Substitutions in a minibinder against Chitinophaga NusG

The target is the transcription antitermination factor NusG from Chitinophaga: MRELALQQTVCSWYVVYTYPHYEKRILNQSKKIGIHCFLPTKKVVKQWSDRRKIVDEPLFPNYVFVYVEEQARFRLLDITGVSRYVAFDGKPVVVSEEEMNTIKKLMIEPEVTVERELQSGSKVLITEGPFIGIEGVIFQKKGKTRFGVRIPVLNHSISVEIPASSFSRI

The starting binder has this sequence: MTFMERARRVAEALGLPADLSPDEAYRVAFPYLEREARAGFEALRRARREGRELPFELLDFLYRYGASAEVERAYERYRRRQ

Co-folded model of the target and the binder:
Amino acid sequence: MRELALQQTVCSWYVVYTYPHYEKRILNQSKKIGIHCFLPTKKVVKQWSDRRKIVDEPLFPNYVFVYVEEQARFRLLDITGVSRYVAFDGKPVVVSEEEMNTIKKLMIEPEVTVERELQSGSKVLITEGPFIGIEGVIFQKKGKTRFGVRIPVLNHSISVEIPASSFSRI
Amino acid sequence: MTFMERARRVAEALGLPADLSPDEAYRVAFPYLEREARAGFEALRRARREGRELPFELLDFLYRYGASAEVERAYERYRRRQ
């Protein structure tokens, strides 16, 4: 008798909603219990009295990305500050590795933004630069050309400024 | 009730040791808790058609497990009455 694949674990990227301001606490607590989590941030200038301070703000407020096997998903729900899984029709959504990698690439740009909608625009493929090979949409905002990538399972889009010559229409 | 407490109740019902690690307890309980969730979603639909409400413990479990539009609406109605 052979124990085939009974011990095979497949982790996927899931997303949890958090109560306000718990993102970093959940990240820290998850690390203590051995659960890999990811909190995308961007640097934002904040005004304090007569000086400025650079802080890291969550790029997706109230969201923490978690990398767990399906069977261990309940473990996250007992962490203080976790509200629920992001789900569609009662099933926690899975963010693809491609989508996660796209987020990681785009988030380092100073002008990165995230919108709670699926951004519309002309469909393009990036042909030059650090985002080469990524598909998305091109649109104009405040006189700047922006490249946006949709994350349908979250009904969100992430976008950055891009040179007008970096893409081809598809 | 926490999800760890739920998981340990399942493990106990299966005759497993009380000192399972957290990961082991969650893993063993997962298929049973998932079945409970599926049955709970059906119970919510039935209760809604019959004008009944689910107990809060079950509604909260469904909400946190993986809310649907129906669960979110029921959860909001409950919270507004509080």

All structures here are modeled rather than measured, so read every effect on binding as a prediction.

Variant 1. We evaluate Glu72→Arg, and this binder is predicted to bind more weakly than the starting design. Glu72, in the binder's fourth helix, forms a salt bridge with Arg84 on a target strand. The new arginine puts a positive charge beside that same residue, so attraction probably turns into repulsion. The starting design remains the current lead.

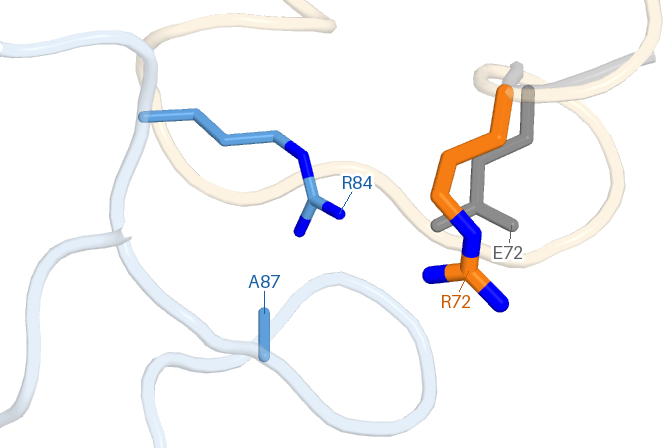
Glu72→Arg near target Arg84 and Ala87, with the old side chain in gray, the new one in orange and target residues in blue. These views use one predicted model apiece and draw its polar contacts as dashes; the description keeps to bonds found in a majority of the models.

Variant 2. Versus the current lead, the Ser68→Glu variant is probably a much weaker binder. Ser68 sits in a binder loop and rests against target Asp89. With glutamate, the model finds no reliable binding position. A larger, acidic side chain may sit poorly beside an aspartate, but the loss of something particular to serine could matter just as much.

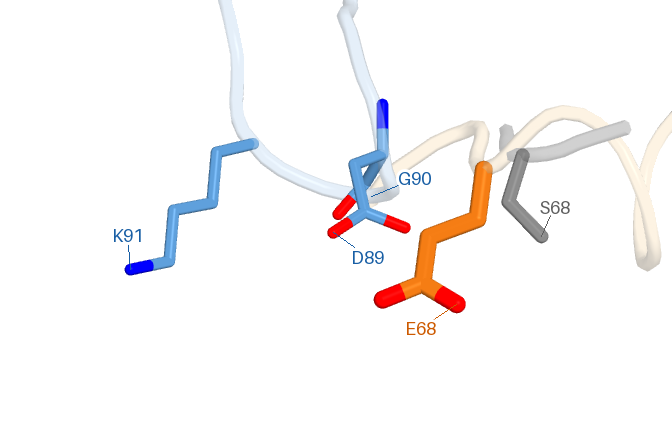
Ser68→Glu near target Asp89, Gly90 and Lys91, with the variant laid onto the earlier design's pose.

Variant 3. Here Glu34→Asp sharply lowers predicted binding. Glu34, in the binder's second helix, lies close to the like charge of target Glu70, and the aspartate variant cannot be docked with confidence. That contact does not explain so large a drop. Aspartate keeps the charge but has less reach and is less favorable in helices, either of which might contribute.

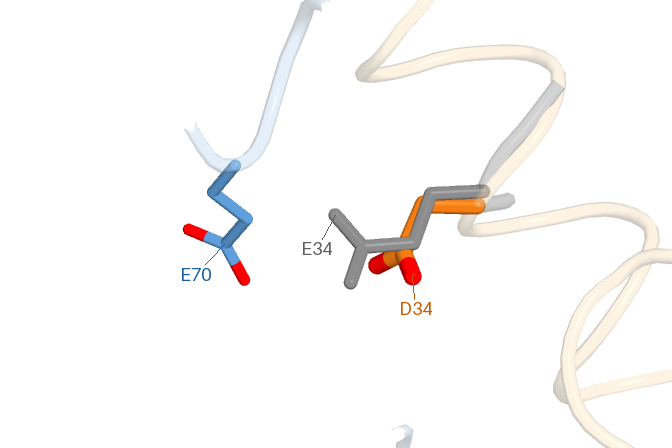
Glu34→Asp near target Glu70.

Variant 4. If we introduce Arg27→Met, we expect looser binding. Arg27, also in the binder's second helix, makes a salt bridge with Glu69 in a target loop. Methionine is uncharged and lies against target Gln71 instead. The new packing apparently does not repay the lost charge pair, and Arg27 stays.

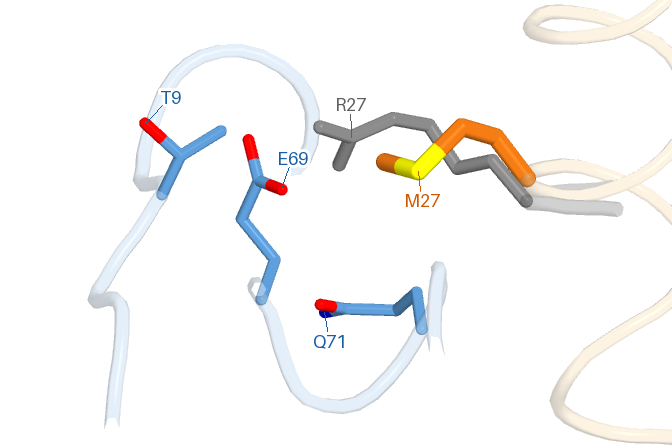
Arg27→Met near target Thr9, Glu69 and Gln71.

Variant 5. In terms of binding the target, Arg64→Phe presumably makes the binder far inferior to the current lead. From the binder's third helix, Arg64 leans on target Leu77 and hydrogen bonds to the backbone of target Leu77 and Ser83. The phenylalanine variant has no dependable placement. Its ring offers a greasy surface but no hydrogen bond donors, which suggests that this site needs arginine's polar tip as well as its long stem.

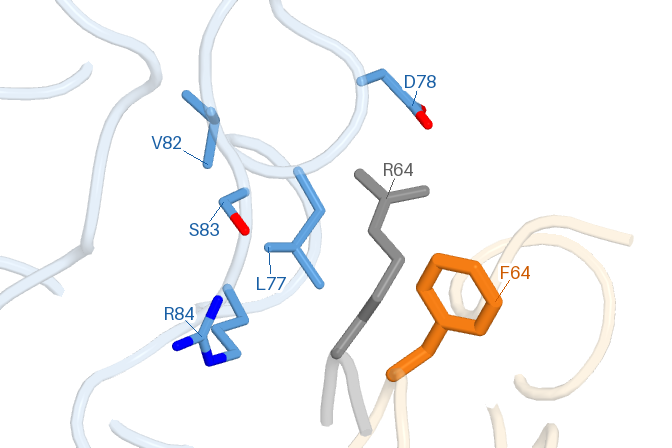
Arg64→Phe near target Leu77, Asp78, Val82, Ser83 and Arg84.

Variant 6. In silico, Tyr65→Gln should lower affinity for the target. Tyr65, in the binder's third helix, lies against Phe74 on a target helix. Glutamine still reaches that ring, but binder Ser68 loses its contact with target Asp89. A narrower, more polar side chain likely covers the phenylalanine less well, and it may let the neighboring binder loop shift.

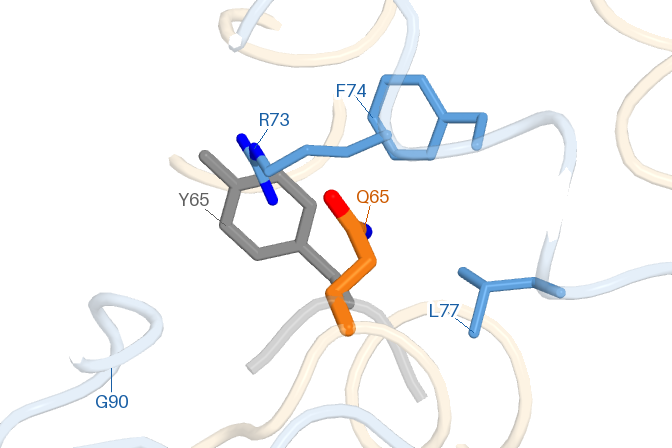
Tyr65→Gln near target Arg73, Phe74, Leu77 and Gly90.

Variant 7. We evaluate Arg64→Met + Gly66→Ser, and this binder is predicted to bind far more weakly than the current lead. No convincing complex emerges. Methionine is long and flexible but cannot make Arg64's hydrogen bonds to the target backbone. Gly66, in a binder loop, only grazes target Ala87, Gly90 and Lys91, and serine could crowd them or restrict the turn. The result fits a need for Arg64, although either substitution could be responsible.

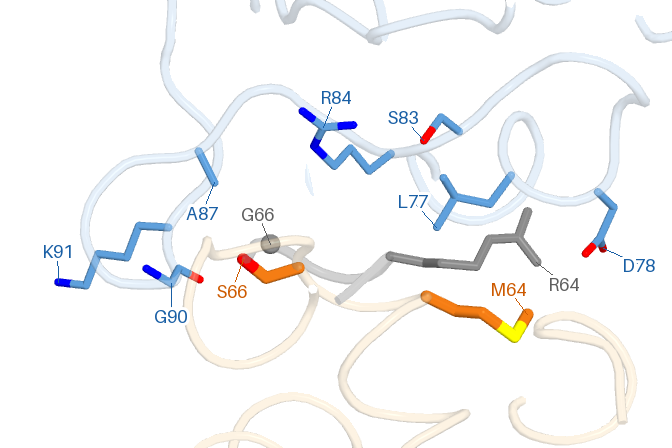
Arg64→Met + Gly66→Ser near target Leu77, Asp78, Ser83, Arg84, Ala87, Gly90 and Lys91.

Variant 8. Versus the current lead, the Phe30→Met variant is probably a much weaker binder. Phe30 projects from the binder's second helix onto Glu70, Gln71 and Phe74 of the target helix. With methionine, the binder's position becomes uncertain. Both side chains are hydrophobic, so the flat, rigid shape of the ring seems to be what this surface favors.

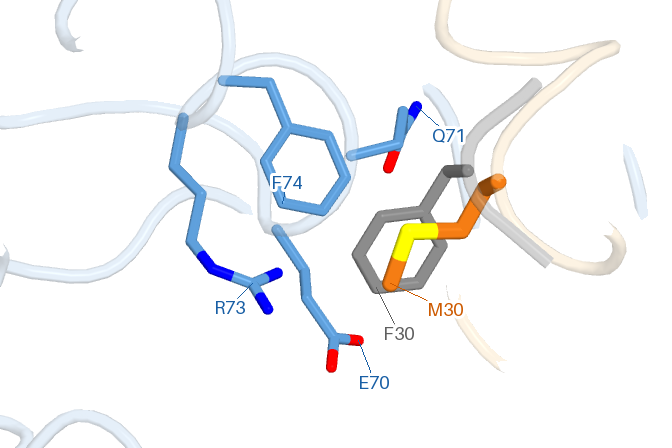
Phe30→Met near target Glu70, Gln71, Arg73 and Phe74.

Variant 9. Here Phe41→Ile lowers predicted binding. Phe41, in the binder's second helix, covers Gly90 in a target loop. Isoleucine makes no lasting contact with the target, and binder Ser68 also parts from target Asp89. Glycine leaves its backbone exposed for a ring to lie on, and the shorter, branched isoleucine probably cannot reach it.

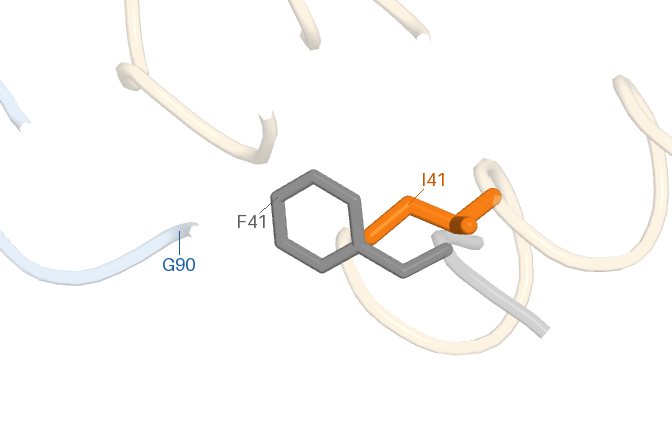
Phe41→Ile near target Gly90.

Variant 10. If we introduce Tyr26→Phe + Tyr78→Ala, we expect tighter binding. In the binder's second helix, Phe26 keeps the tyrosine's packing against target Phe74 and Arg75 but gives up its hydrogen bond to target Asp78. Binder position 78, in the fourth helix, has no persistent target contact before or after. Elsewhere, binder Tyr65 gains a contact with target Pro92. The hydroxyl at position 26 appears dispensable, but the gain cannot be assigned to either substitution alone. Both are carried forward in the new lead.

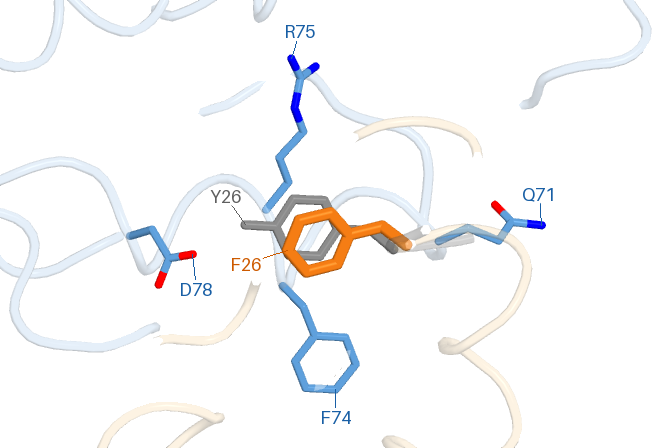
Tyr26→Phe near target Gln71, Phe74, Arg75 and Asp78.

Variant 11. In terms of binding the target, Phe30→Asp + Glu72→Gln presumably makes the binder far inferior to the current lead. The model cannot settle on a bound arrangement. Aspartate removes the ring that covers target Glu70, Gln71 and Phe74 and brings a negative charge toward that glutamate. Glutamine removes the charge that pairs with target Arg84. Both losses are plausible causes, in line with variants 1 and 8, but their shares are unknown.

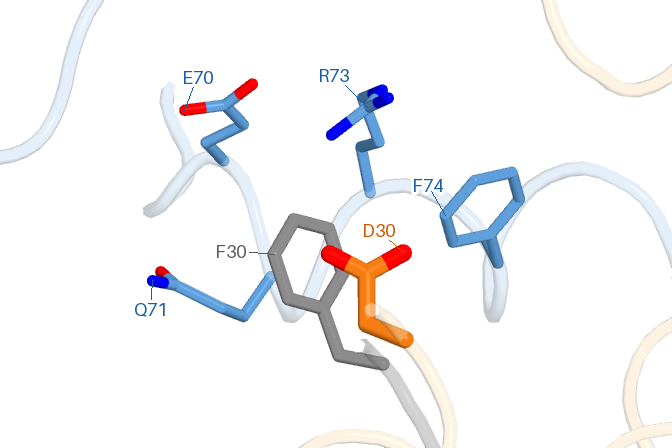
Phe30→Asp near target Glu70, Gln71, Arg73 and Phe74.

Variant 12. In silico, Arg64→Gln should greatly lower affinity for the target. In the current lead, Arg64 touches target Leu77, hydrogen bonds to the backbone of target Leu77 and Ser83, and pairs its own backbone with that of target Tyr85. The glutamine variant yields no trustworthy complex. Glutamine can donate hydrogen bonds, but it is shorter and neutral. Together with the phenylalanine and methionine results, this suggests that the site needs arginine's combination of reach, charge and donors.

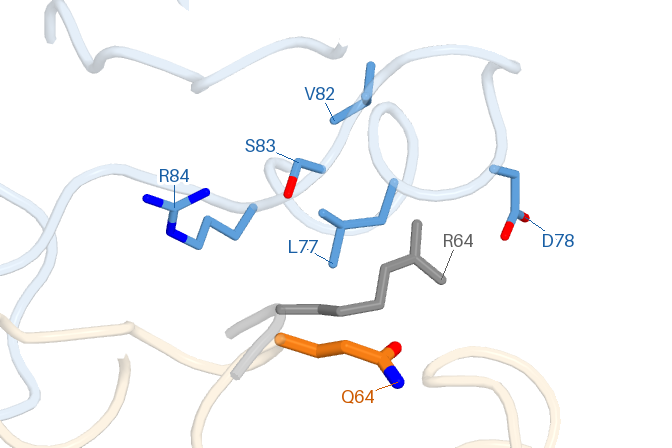
Arg64→Gln near target Leu77, Asp78, Val82, Ser83 and Arg84.

Variant 13. We evaluate Ser68→Ala, and this binder is predicted to bind far more weakly than the current lead. Serine rests against target Asp89, while the alanine variant has no well-defined docking position. Since alanine is small and neutral, bulk and charge cannot explain both substitutions at this site. The serine hydroxyl may help shape the binder loop, though the contacts do not establish this.

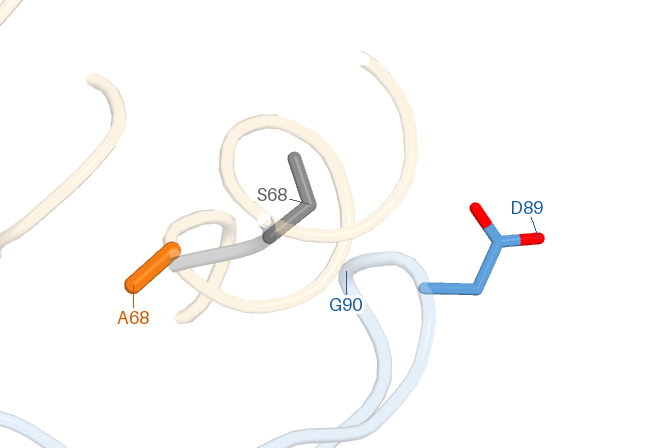
Ser68→Ala near target Asp89 and Gly90, with the variant laid onto the earlier design's pose.

Variant 14. Versus the current lead, the Phe3→Tyr + Tyr63→Trp variant is probably a much weaker binder. In the binder's first helix, Tyr3 keeps the phenylalanine's contacts with target Phe74, Leu77 and Asp78, including the backbone hydrogen bond to Asp78. In the third helix, Trp63 lies against target Ser83 and Arg84 but lacks the tyrosine's hydrogen bond to Arg84. Binder Glu72 also loses its salt bridge with that arginine, and binder Glu34 comes close to target Glu70. Disruption around target Arg84 is a plausible cause, but a cost from Tyr3 cannot be excluded.

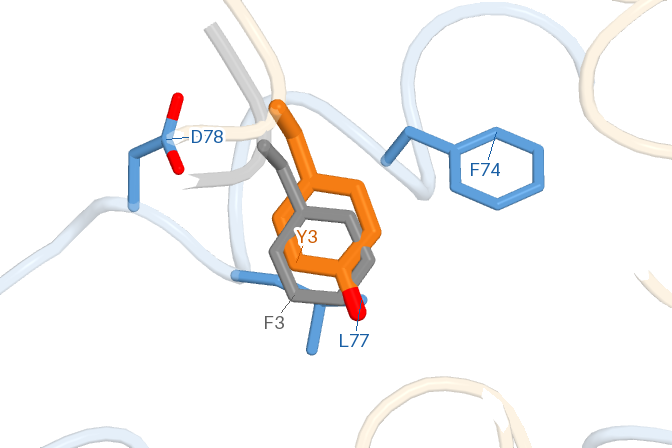
Phe3→Tyr near target Phe74, Leu77 and Asp78.

Variant 15. Here Thr2→Lys raises predicted binding. Thr2, just ahead of the binder's first helix, only brushes target Asp78, whereas the longer lysine settles against it. A positive charge should suit this acidic neighbor, although no salt bridge appears. Binder Phe30 also gains contact with target Arg73, and binder Tyr65 with target Leu77 and Tyr85, so a closer overall fit may contribute. Lys2 is carried forward in the new lead.

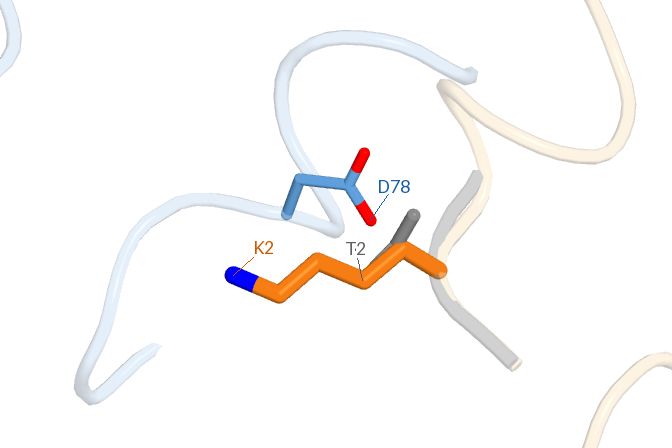
Thr2→Lys near target Asp78.

Variant 16. If we introduce Arg38→Lys, we expect much looser binding. Arg38, in the binder's second helix, hydrogen bonds to the backbone of target Gly90, while lysine holds no stable target contact. Binder Phe41, Phe30 and Tyr65 lose touch with target Gly90, Arg73 and Leu77, respectively, and binder Glu34 approaches target Glu70. Charge is conserved, so arginine's longer reach and broad hydrogen bonding tip probably secure this edge of the interface.

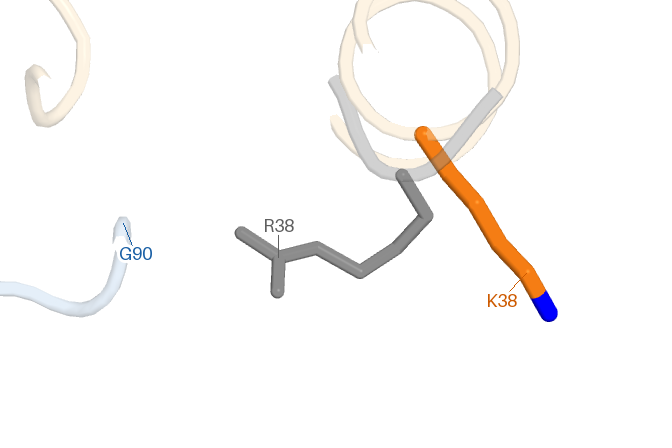
Arg38→Lys near target Gly90.

Variant 17. In terms of binding the target, Phe30→Met, now made in the updated lead, presumably leaves the binder far inferior. This time the complex can be modeled. Methionine keeps contact with target Glu70, Gln71 and Phe74 but misses Arg73. Binder Glu34 loses a salt bridge with target Arg73 and nears target Glu70, binder Phe61 leaves target Phe74, and binder Arg64 loses its backbone pairing with target Tyr85. A new hydrogen bond from binder Tyr63 to target Ser83 evidently does not compensate. The ring may help hold the surrounding contacts in register.

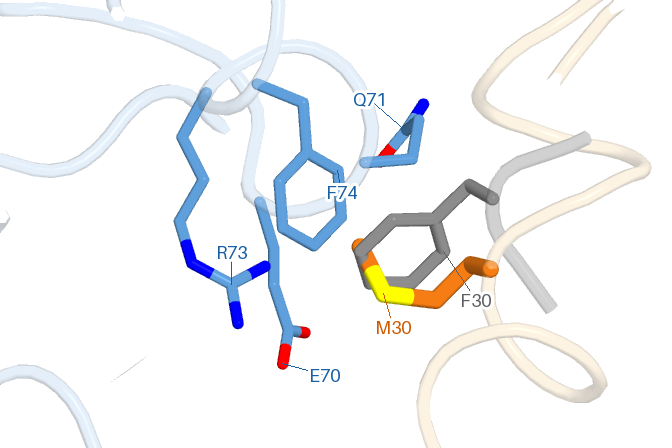
Phe30→Met near target Glu70, Gln71, Arg73 and Phe74.

Variant 18. In silico, Ala67→Pro should raise affinity for the target. Ala67, in the loop after the binder's third helix, only skims target Arg84, Ala87 and Gly90. Proline fits against Arg84, and its backbone hydrogen bonds with that of Gly90. Binder Ser68 also picks up contact with target Asp89. In exchange, binder Phe30 and Tyr65 lose their interactions with target Arg73, and binder Arg64 loses a hydrogen bond to the backbone of target Val82. Proline may stiffen the loop in a shape that suits the target, and it is carried forward.

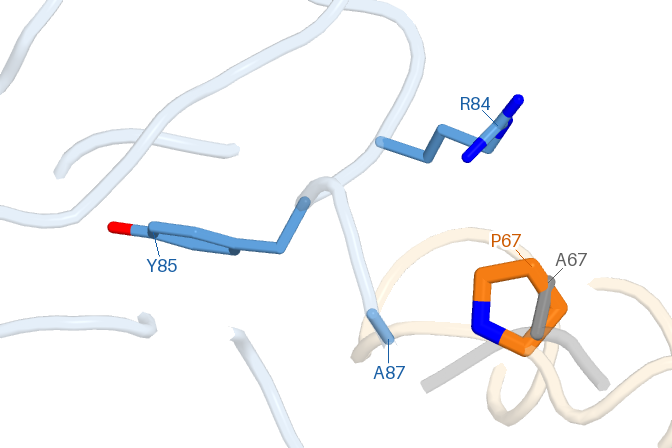
Ala67→Pro near target Arg84, Tyr85 and Ala87.

The best design overall is variant 18, which carries Thr2→Lys + Tyr26→Phe + Ala67→Pro + Tyr78→Ala. It is predicted to bind far better than the starting design, and its interface is modeled with confidence.

Its sequence is: MKFMERARRVAEALGLPADLSPDEAFRVAFPYLEREARAGFEALRRARREGRELPFELLDFLYRYGPSAEVERAYERARRRQ

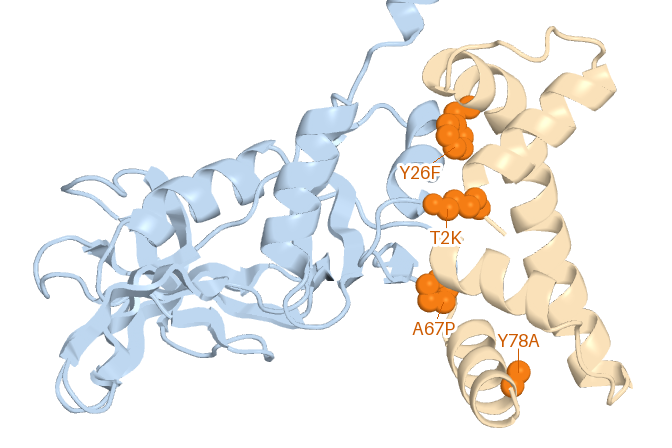
The whole final complex, with the target in pale blue, the binder in pale orange and the side chains that differ from the start as orange spheres.

On this target, the predictions favor aromatic cover for Phe74 and its helix. Binder Phe3, Phe26, Phe30, Leu33, Phe61 and Tyr65 all gather around that ring. The evidence for keeping an aromatic side chain is strongest at position 30 and also applies at 65. Nearby, target Asp78 hydrogen bonds with the backbone of binder Phe3 and Met4, and the models prefer lysine to threonine beside it at binder position 2.

The predictions also favor arginine where the binder meets exposed target backbone, with Arg64 at target Leu77 and Arg38 at target Gly90. Around them, the modeled charge pairs join binder Arg27 to target Glu69, binder Glu72 to target Arg84, binder Glu34 to target Arg73 and binder Asp23 to target Arg75, the last of these untested. Along the target strand and loop, the favored binder residues are Phe41 over Gly90, Pro67 against Arg84 and Ser68 beside Asp89, with Tyr63 retained as a hydrogen bond partner for Arg84.

The changes to avoid, by these predictions, are trading interface rings for flexible or shorter side chains, breaking the tested charge pairs, and replacing Arg64 or Ser68. Chemical similarity is no guarantee either, since Glu34→Asp, Arg38→Lys and Ser68→Ala each bring a large predicted loss of binding.